A glutamate lying close to an arginine of opposite charge marks the site studied here, a stretch of strands on a DUF4783 domain-containing protein from Bacteroidota. The binder is a 115-residue nanobody. All structures and binding outcomes below come from computation, not experiment.

Target sequence: MAGPFEDVVAALKKGDVTALSKQLDKTVEINIGGRSNSYSKAQADIILKDFFEKNQVKSFELIHQGEAGGGSRFGVGKLVTSGGEFRLSFFLQKKGDVLVLNELRFESK

Starting binder: QLQLVESGGGLVQAGGSMRLSCAASRNIAILGLGWHRQAPGKQRELVAKIVFGTGDYADSVKGRFTISRDNTKNTVYLQMNSLKVEDTAVYYCAAGSFDRDFSYWGQGTQVTVSS

In silico complex, binder last:
């Protein structure tokens, strides 16, 4: 069975924002173009849907992944969209027995 | 918001070693990390940066300095060996994009290398 990390990667490859949003923590930091804000899950869902409507996913290729403290995990990948190419970094925080997505960074070329 | 605090600087004799630490106030796993330095009367220069565990170094410090990170402690290190008087500077920890501008900076820690 795939876990939360694999579910995030799969959602990104398909451009499936609904699936991606299911992985979100209650509070999520989103950085787009160097501007970072902290959002509730509901606000983050709106921000991500708007971003991916304007930047429809063509492909996502995971470049790096690893573990962080406390069993948390991160990934960095290349996101190719109709609006350009982005480096997408994401962090899943371990909370008890679950990993939840609480940070995304979109850096354009 | 990310705060960076350097420590470990001080006075050291030429040929000696020193390890700088930089404590981050939150998770640094998805950030690019680096060390810069500024000697008196000179412009601030990149000393080392680390991307995905791979260090990239200024020519003047290659083979002598090693950048590393401990994501479990949210800490960045600079191991400095075979120190020279010309390594005397204020050293700054920095964080930001993996391959672009650094957005977060520490206050700096003084390293003084005496002959």
């Amino acid at each position: 069975m795939a876990g939360p990390f694999e579910d995030v990667v799969a959602a990104l490859k398909k451009g499936d924002v609904t699936a991606l949003s299911k992985q979100l923590d209650k509070t999520v930091e989103i950085n787009i173009g160097g501007r970072s804000n902290s959002y509730s899950k509901a606000q983050a869902d709106i921000i991500l849907k708007d971003f991916f409507e304007k930047n429809q996913v063509k492909s996502f290729e995971l470049i790096h992944q690893g573990e962080a403290g406390g069993g948390s995990r991160f990934g960095v990948g290349k996101l190719v969209t109709s609006g350009g190419e982005f480096r997408l970094s994401f962090f899943l925080q371990k909370k008890g027995d679950v990993l939840v997505l609480n940070e995304l960074r979109f850096e354009s070329k | 918001q990310l705060q960076l605090v350097e420590s470990g600087g001080g006075l050291v004799q030429a040929g000696g070693s020193m390890r700088l630490s930089c404590a981050a106030s939150r998770n640094i796993a998805i950030l690019g990390l680096g060390w810069h330095r500024q000697a008196p009367g000179k412009q601030r220069e990149l000393v080392a940066k680390i991307v995905f565990g791979t260090g990239d170094y200024a020519d003047s410090v290659k083979g002598r300095f090693t950048i590393s990170r401990d994501n479990t402690k949210n800490t960045v290190y600079l191991q400095m060996n075979s120190l020279k008087v010309e390594d005397t500077a204020v050293y700054y920890c920095a964080a930001g994009s993996f391959d672009r501008d650094f957005s977060y900076w520490g206050q700096g820690t003084q390293v003084t290398v005496s002959s």

Numbering runs sequentially along each chain and follows no antibody scheme. At the start, the binder's CDR1 loop meets target E29, F74, F91, E103 and R105, among others. CDR2 rests on target H64 and V76, and CDR3 reaches target V76, R87 and E107. Each variant is built on the best design so far and compared with it.

## Variant 1: D99->T

The prediction for D99->T in CDR3 is a decline in affinity. Binder D99 forms a salt bridge with target R87 but sits near the like-charged E107. Neutral threonine yields no reliable model of the complex, suggesting that the attraction outweighs the repulsion.

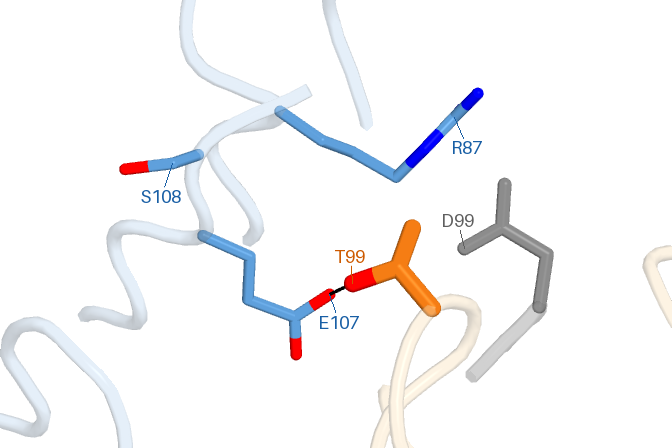
D99->T is shown near target R87, E107 and S108, with the old side chain gray, the new one orange and target residues blue. The close-ups each come from a single predicted structure, whose polar contacts are dashed; the discussion ignores those that don't recur across predictions.

## Variant 2: L31->V

The binder carrying L31->V in CDR1 is predicted to underperform the starting design. Leucine lies against target R105. The shorter valine may not reach it, although no dependable structure is available to check.

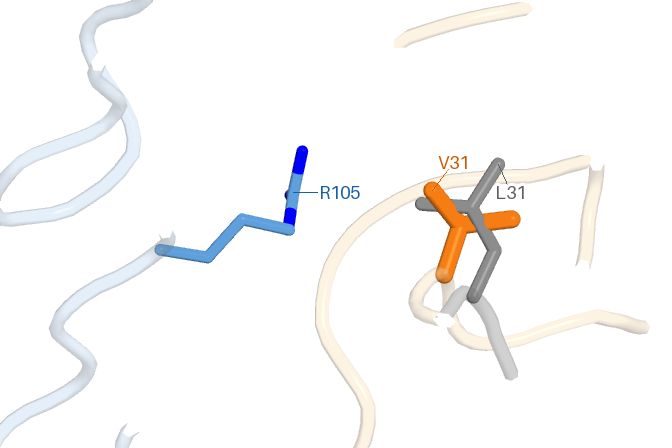
L31->V is shown beside target R105.

## Variant 3: F98->W

With F98->W in CDR3, predicted binding stays about where it was. Tryptophan keeps phenylalanine's packing against target V76 and R87 and adds a hydrogen bond to S89, while binder I30 loses contact with target F90. These changes may cancel, and the swap is not kept.

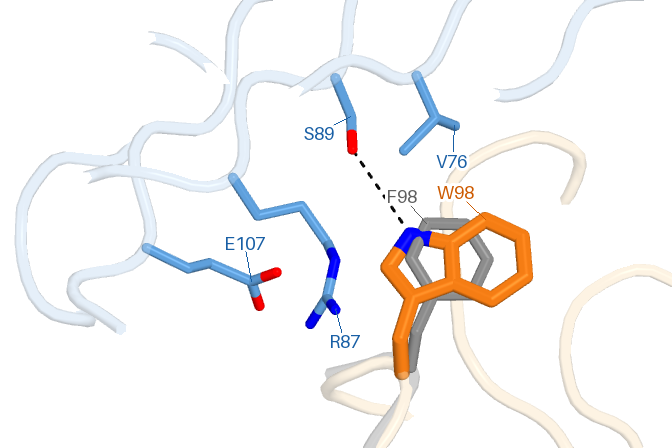
F98->W is shown with target V76, R87, S89 and E107.

## Variant 4: N27->W and F98->W

In the presence of N27->W and F98->W, modelled binding appears diminished. Binder N27, in CDR1, originally touches target F91, and binder F98 covers target V76 and R87. The variant cannot be placed with confidence, so contacts do not explain the decline.

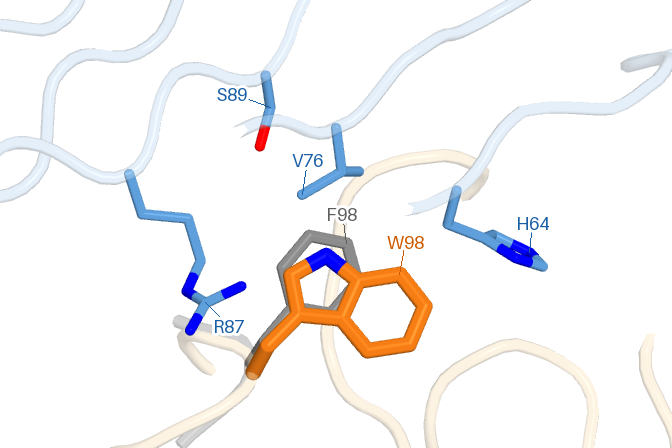
F98->W is shown with target H64, V76, R87 and S89.

## Variant 5: L31->Y

The L31->Y swap increases predicted affinity and is carried forward. Tyrosine retains the contact with target R105 and adds packing and a hydrogen bond to E103. A ring tipped with a hydroxyl plausibly suits this arginine and glutamate pair. Elsewhere, binder N27 gains a hydrogen bond to target E103, and binder S97 loses one to target E107.

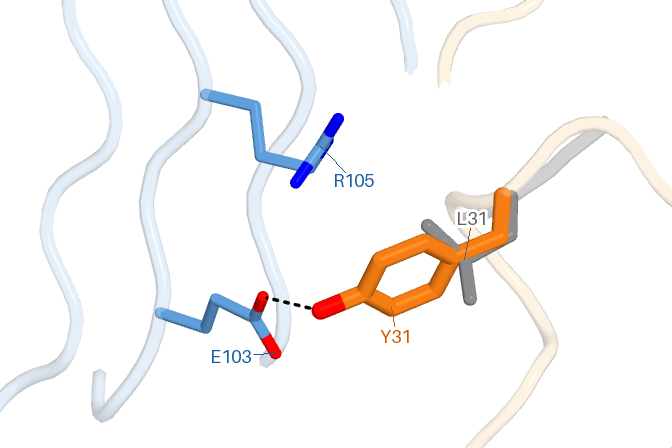
L31->Y is shown with target E103 and R105.

## Variant 6: F98->W

For F98->W, now alongside binder Y31, the prediction is a decline from the best design so far. Position 98 still lies against target V76 and R87. Binder I30 and Y31 lose packing with target F90 and E103, respectively, while binder F52 and S97 gain contacts with target F74 and E107. The larger ring may shift the binder at CDR1's expense.

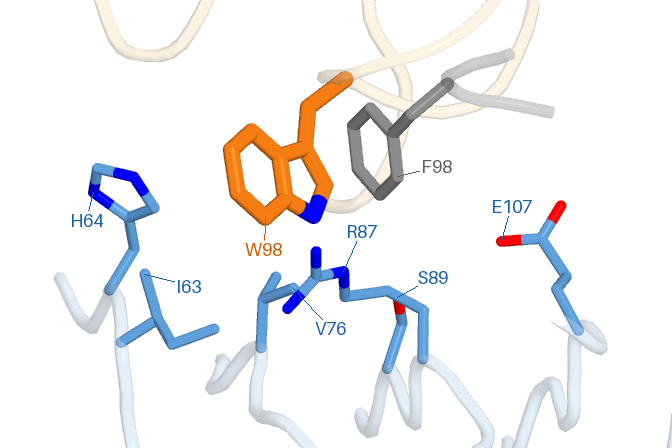
F98->W is shown with target I63, H64, V76, R87, S89 and E107.

## Variant 7: N27->W

The binder carrying N27->W is predicted to outperform the best design so far, and replaces it. Tryptophan keeps the contact with target F91 and the hydrogen bond to E103, and also reaches N102. Its indole offers a broad surface while remaining, like asparagine, a hydrogen bond donor, which may explain the gain.

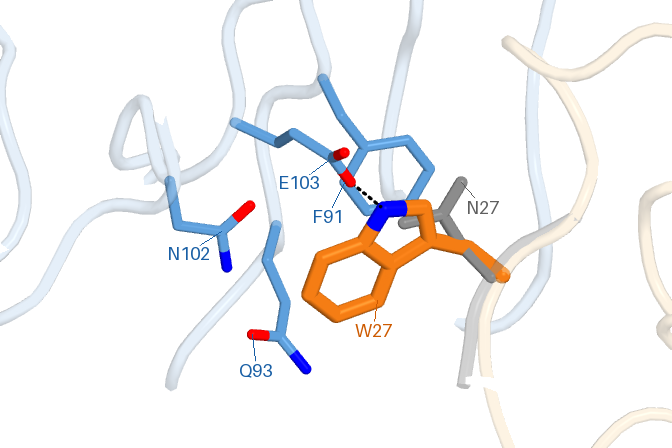
N27->W is shown with target F91, Q93, N102 and E103.

## Variant 8: S97->T and F98->W

With S97->T and F98->W, predicted binding gets much worse. Binder S97 only grazes target R105 and E107, whereas binder F98 rests on target V76 and R87 and makes a backbone hydrogen bond to E107. Added bulk may crowd CDR3, but no trustworthy complex emerges to show this.

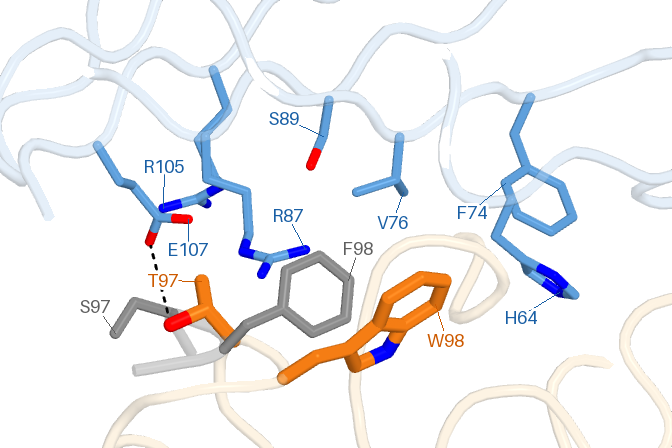
S97->T and F98->W are shown with target residues including V76, R87, R105 and E107.

## Variant 9: F98->W

In the presence of F98->W alone, modelled binding appears greatly diminished, so the previous drop does not require S97->T. No reliable arrangement replaces phenylalanine's fit against target V76 and R87. Tryptophan here seems to be tolerated less as CDR1 gains large side chains, perhaps because the binder has less freedom to shift.

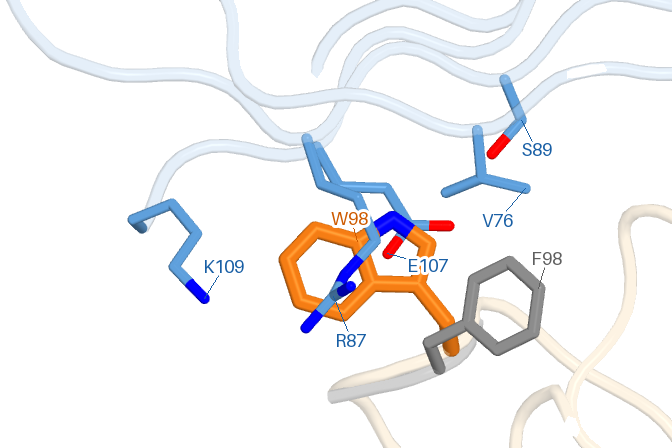
F98->W, laid onto the earlier design's pose, is shown with target V76, R87, S89, E107 and K109.

## Variant 10: Y31->G and R100->S

Together, Y31->G and R100->S sharply decrease predicted affinity and leave the binder's placement uncertain. Glycine removes the ring that engages target E103 and R105. Binder R100, in CDR3, has no stable contact, so losing tyrosine is the likelier cause, though neither swap is isolated.

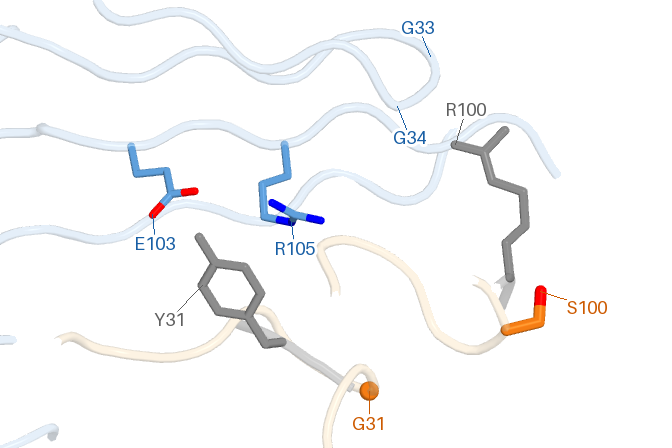
Y31->G and R100->S, laid onto the earlier design's pose, are shown with target G33, G34, E103 and R105.

## Variant 11: W27->F

The prediction for W27->F is a steep decline in affinity. Binder W27 lies against target F91 and N102 and hydrogen bonds to E103. Phenylalanine is smaller and its ring has no donor, a plausible cause, although the new contacts cannot be modelled reliably.

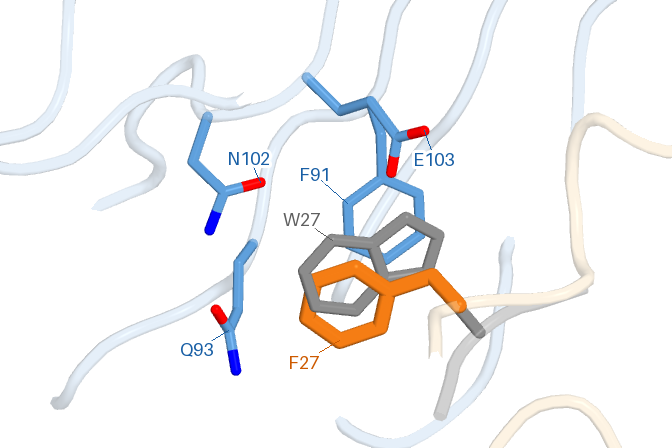
W27->F is shown with target F91, Q93, N102 and E103.

## Variant 12: G53->T and R100->H

The binder carrying G53->T and R100->H is predicted to outperform the best design so far, and both swaps are kept. Histidine hydrogen bonds to the backbone of target S108, where arginine has no lasting partner. Binder position 53, in CDR2, makes no consistent contact before or after. Neither swap can be credited alone.

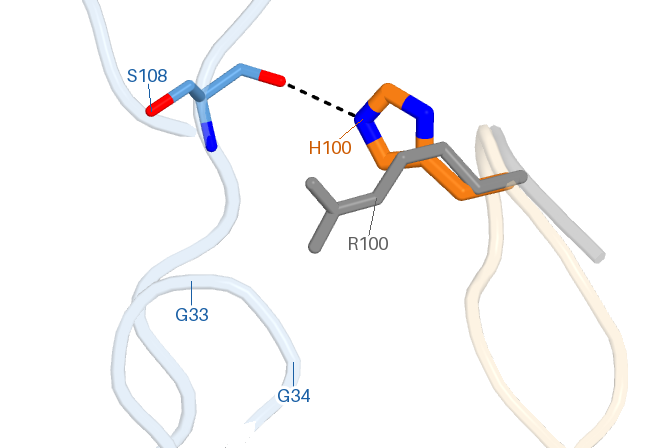
R100->H is shown with target G33, G34 and S108.

## Variant 13: F98->M and H100->G

With F98->M and H100->G, predicted binding gets better, and both are carried forward. Methionine preserves the packing against target V76 and R87 and the backbone hydrogen bond to E107. Glycine gives up the bond to target S108, and binder S97 loses its intermittent bond to target E107. The contacts do not explain the gain, though a more flexible CDR3 may settle more easily.

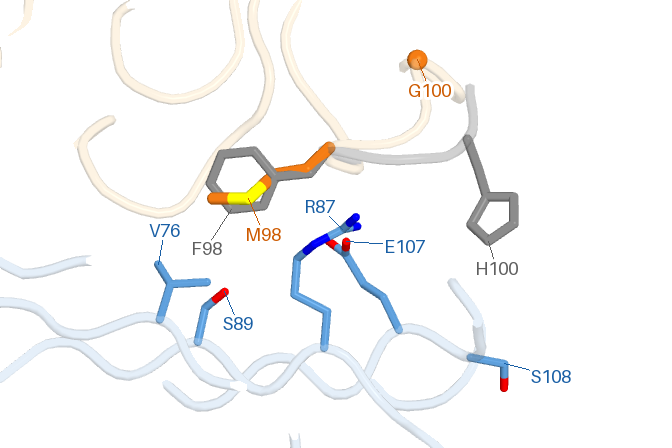
F98->M and H100->G are shown with target V76, R87, S89, E107 and S108.

## Variant 14: R26->W and D99->I

In the presence of R26->W and D99->I, modelled binding appears greatly diminished. Binder R26, in CDR1, forms salt bridges with target E29 and E103, and binder D99 pairs with target R87. Hydrophobic replacements cannot make these bridges, which probably explains why no convincing complex is found.

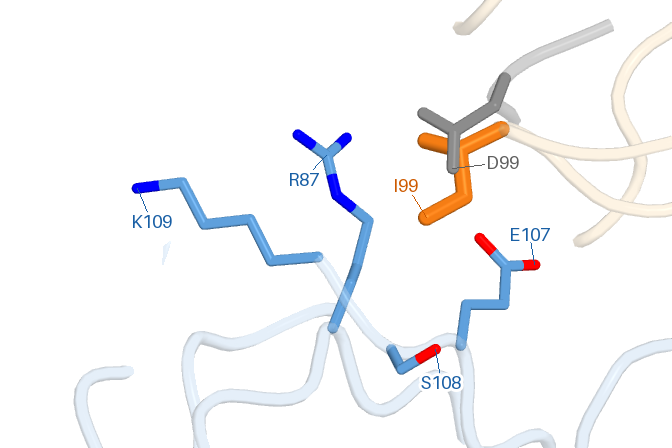
D99->I is shown with target R87, E107, S108 and K109.

## Variant 15: W27->L and F52->Y

Together, W27->L and F52->Y sharply decrease predicted affinity. Leucine keeps target F91 but loses N102 and E103. Nearby, binder R26 loses its bridge to target E29, and binder I30 and Y31 lose some packing. Tyrosine in CDR2 adds target I63 to the contacts with H64 and V76. The losses point toward position 27 without isolating it.

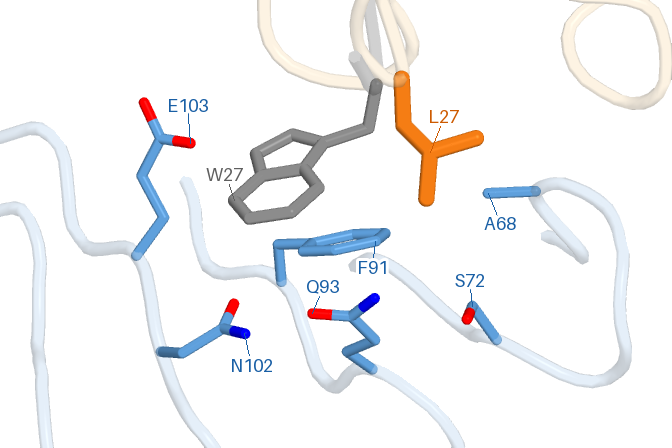
W27->L is shown with target residues including F91, Q93, N102 and E103.

## Variant 16: W27->F

For W27->F, now with the revised CDR2 and CDR3, the prediction is again a steep decline. Phenylalanine touches target F91 and E103 but lacks the N102 contact and the E103 hydrogen bond, and binder R26 loses its bridge to target E29. An aromatic ring alone appears insufficient.

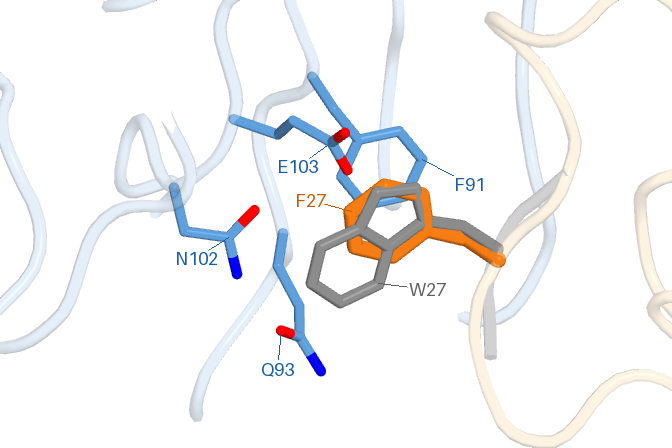
W27->F is shown with target F91, Q93, N102 and E103.

## Variant 17: Y31->R and F52->Y

The binder carrying Y31->R and F52->Y is predicted to underperform the best design so far. Arginine trades tyrosine's packing and hydrogen bond for a salt bridge to target E103, but approaches the like-charged R105. Binder R26 loses its own bridge to E103, suggesting that the binder's arginines compete. Binder Y52 keeps the contacts with target H64 and V76, and its separate effect is unknown.

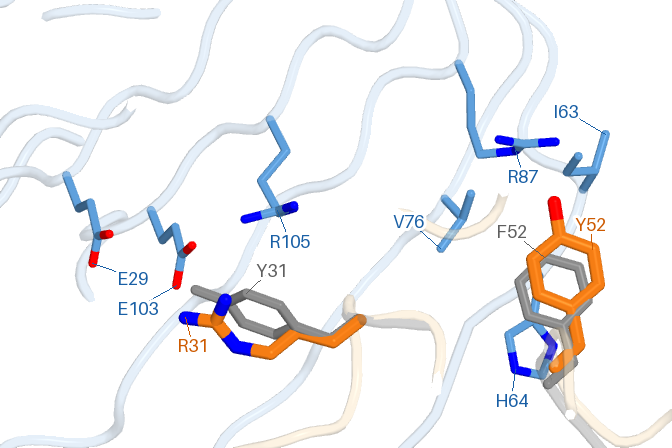
Y31->R and F52->Y are shown with target residues including H64, V76, E103 and R105.

## Variant 18: Y31->W

With Y31->W, predicted binding gets much worse. Tryptophan still lies against target R105 but loses both packing and the hydrogen bond with E103, and binder W27 also stops packing against that glutamate. The bulkier ring apparently cannot reproduce tyrosine's geometry.

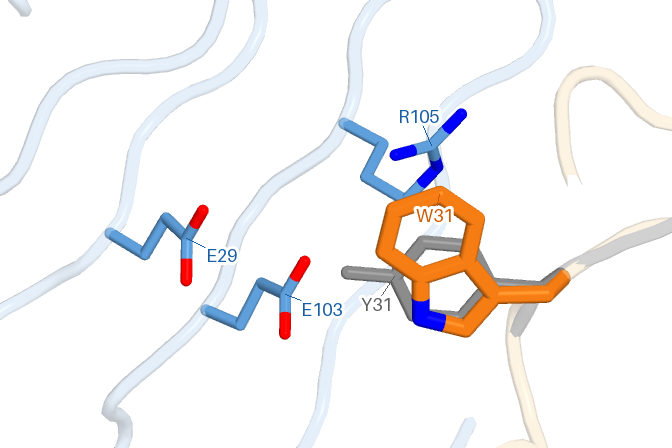
Y31->W is shown with target E29, E103 and R105.

## The resulting design

Variant 13 is the best overall, with predicted binding far better than that of the starting design. Its net swaps are N27->W, L31->Y, G53->T, F98->M and R100->G.

Final binder: QLQLVESGGGLVQAGGSMRLSCAASRWIAIYGLGWHRQAPGKQRELVAKIVFTTGDYADSVKGRFTISRDNTKNTVYLQMNSLKVEDTAVYYCAAGSMDGDFSYWGQGTQVTVSS

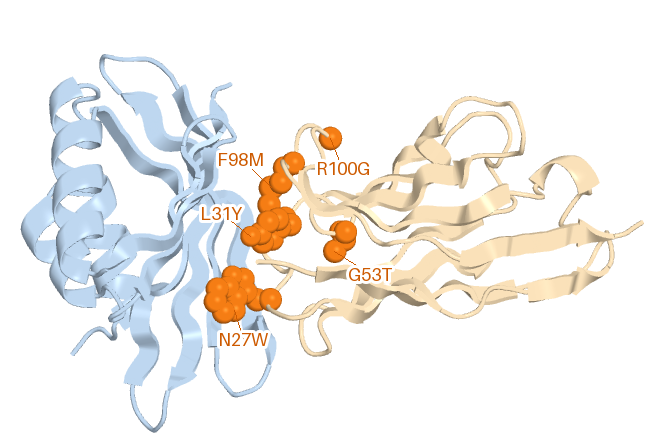
The whole final complex is shown with the target pale blue, the binder pale orange and the side chains that differ from the start as orange spheres.

## What the target favors

The predictions favor a CDR1 organized around target E103. Binder R26 supplies a positive charge for target E29 and E103, binder W27 spans target F91 and N102 while bonding to E103, and binder Y31 engages both target E103 and R105. Binder A29, I30 and F52 add hydrophobic packing, and framework T72 touches target A68 and G69, though none of these is varied alone.

In CDR3, the models favor methionine or phenylalanine at 98, against target V76 and R87, and aspartate at 99 to pair with R87. Binder positions 53 and 100 appear not to need direct contact.

The predictions disfavor phenylalanine in place of binder W27, valine or tryptophan at 31, loss of the charge at 99, and tryptophan at 98 once CDR1 is enlarged. Leucine at 27, glycine or arginine at 31, and tryptophan at 26 also look best avoided, although that evidence comes only from paired swaps.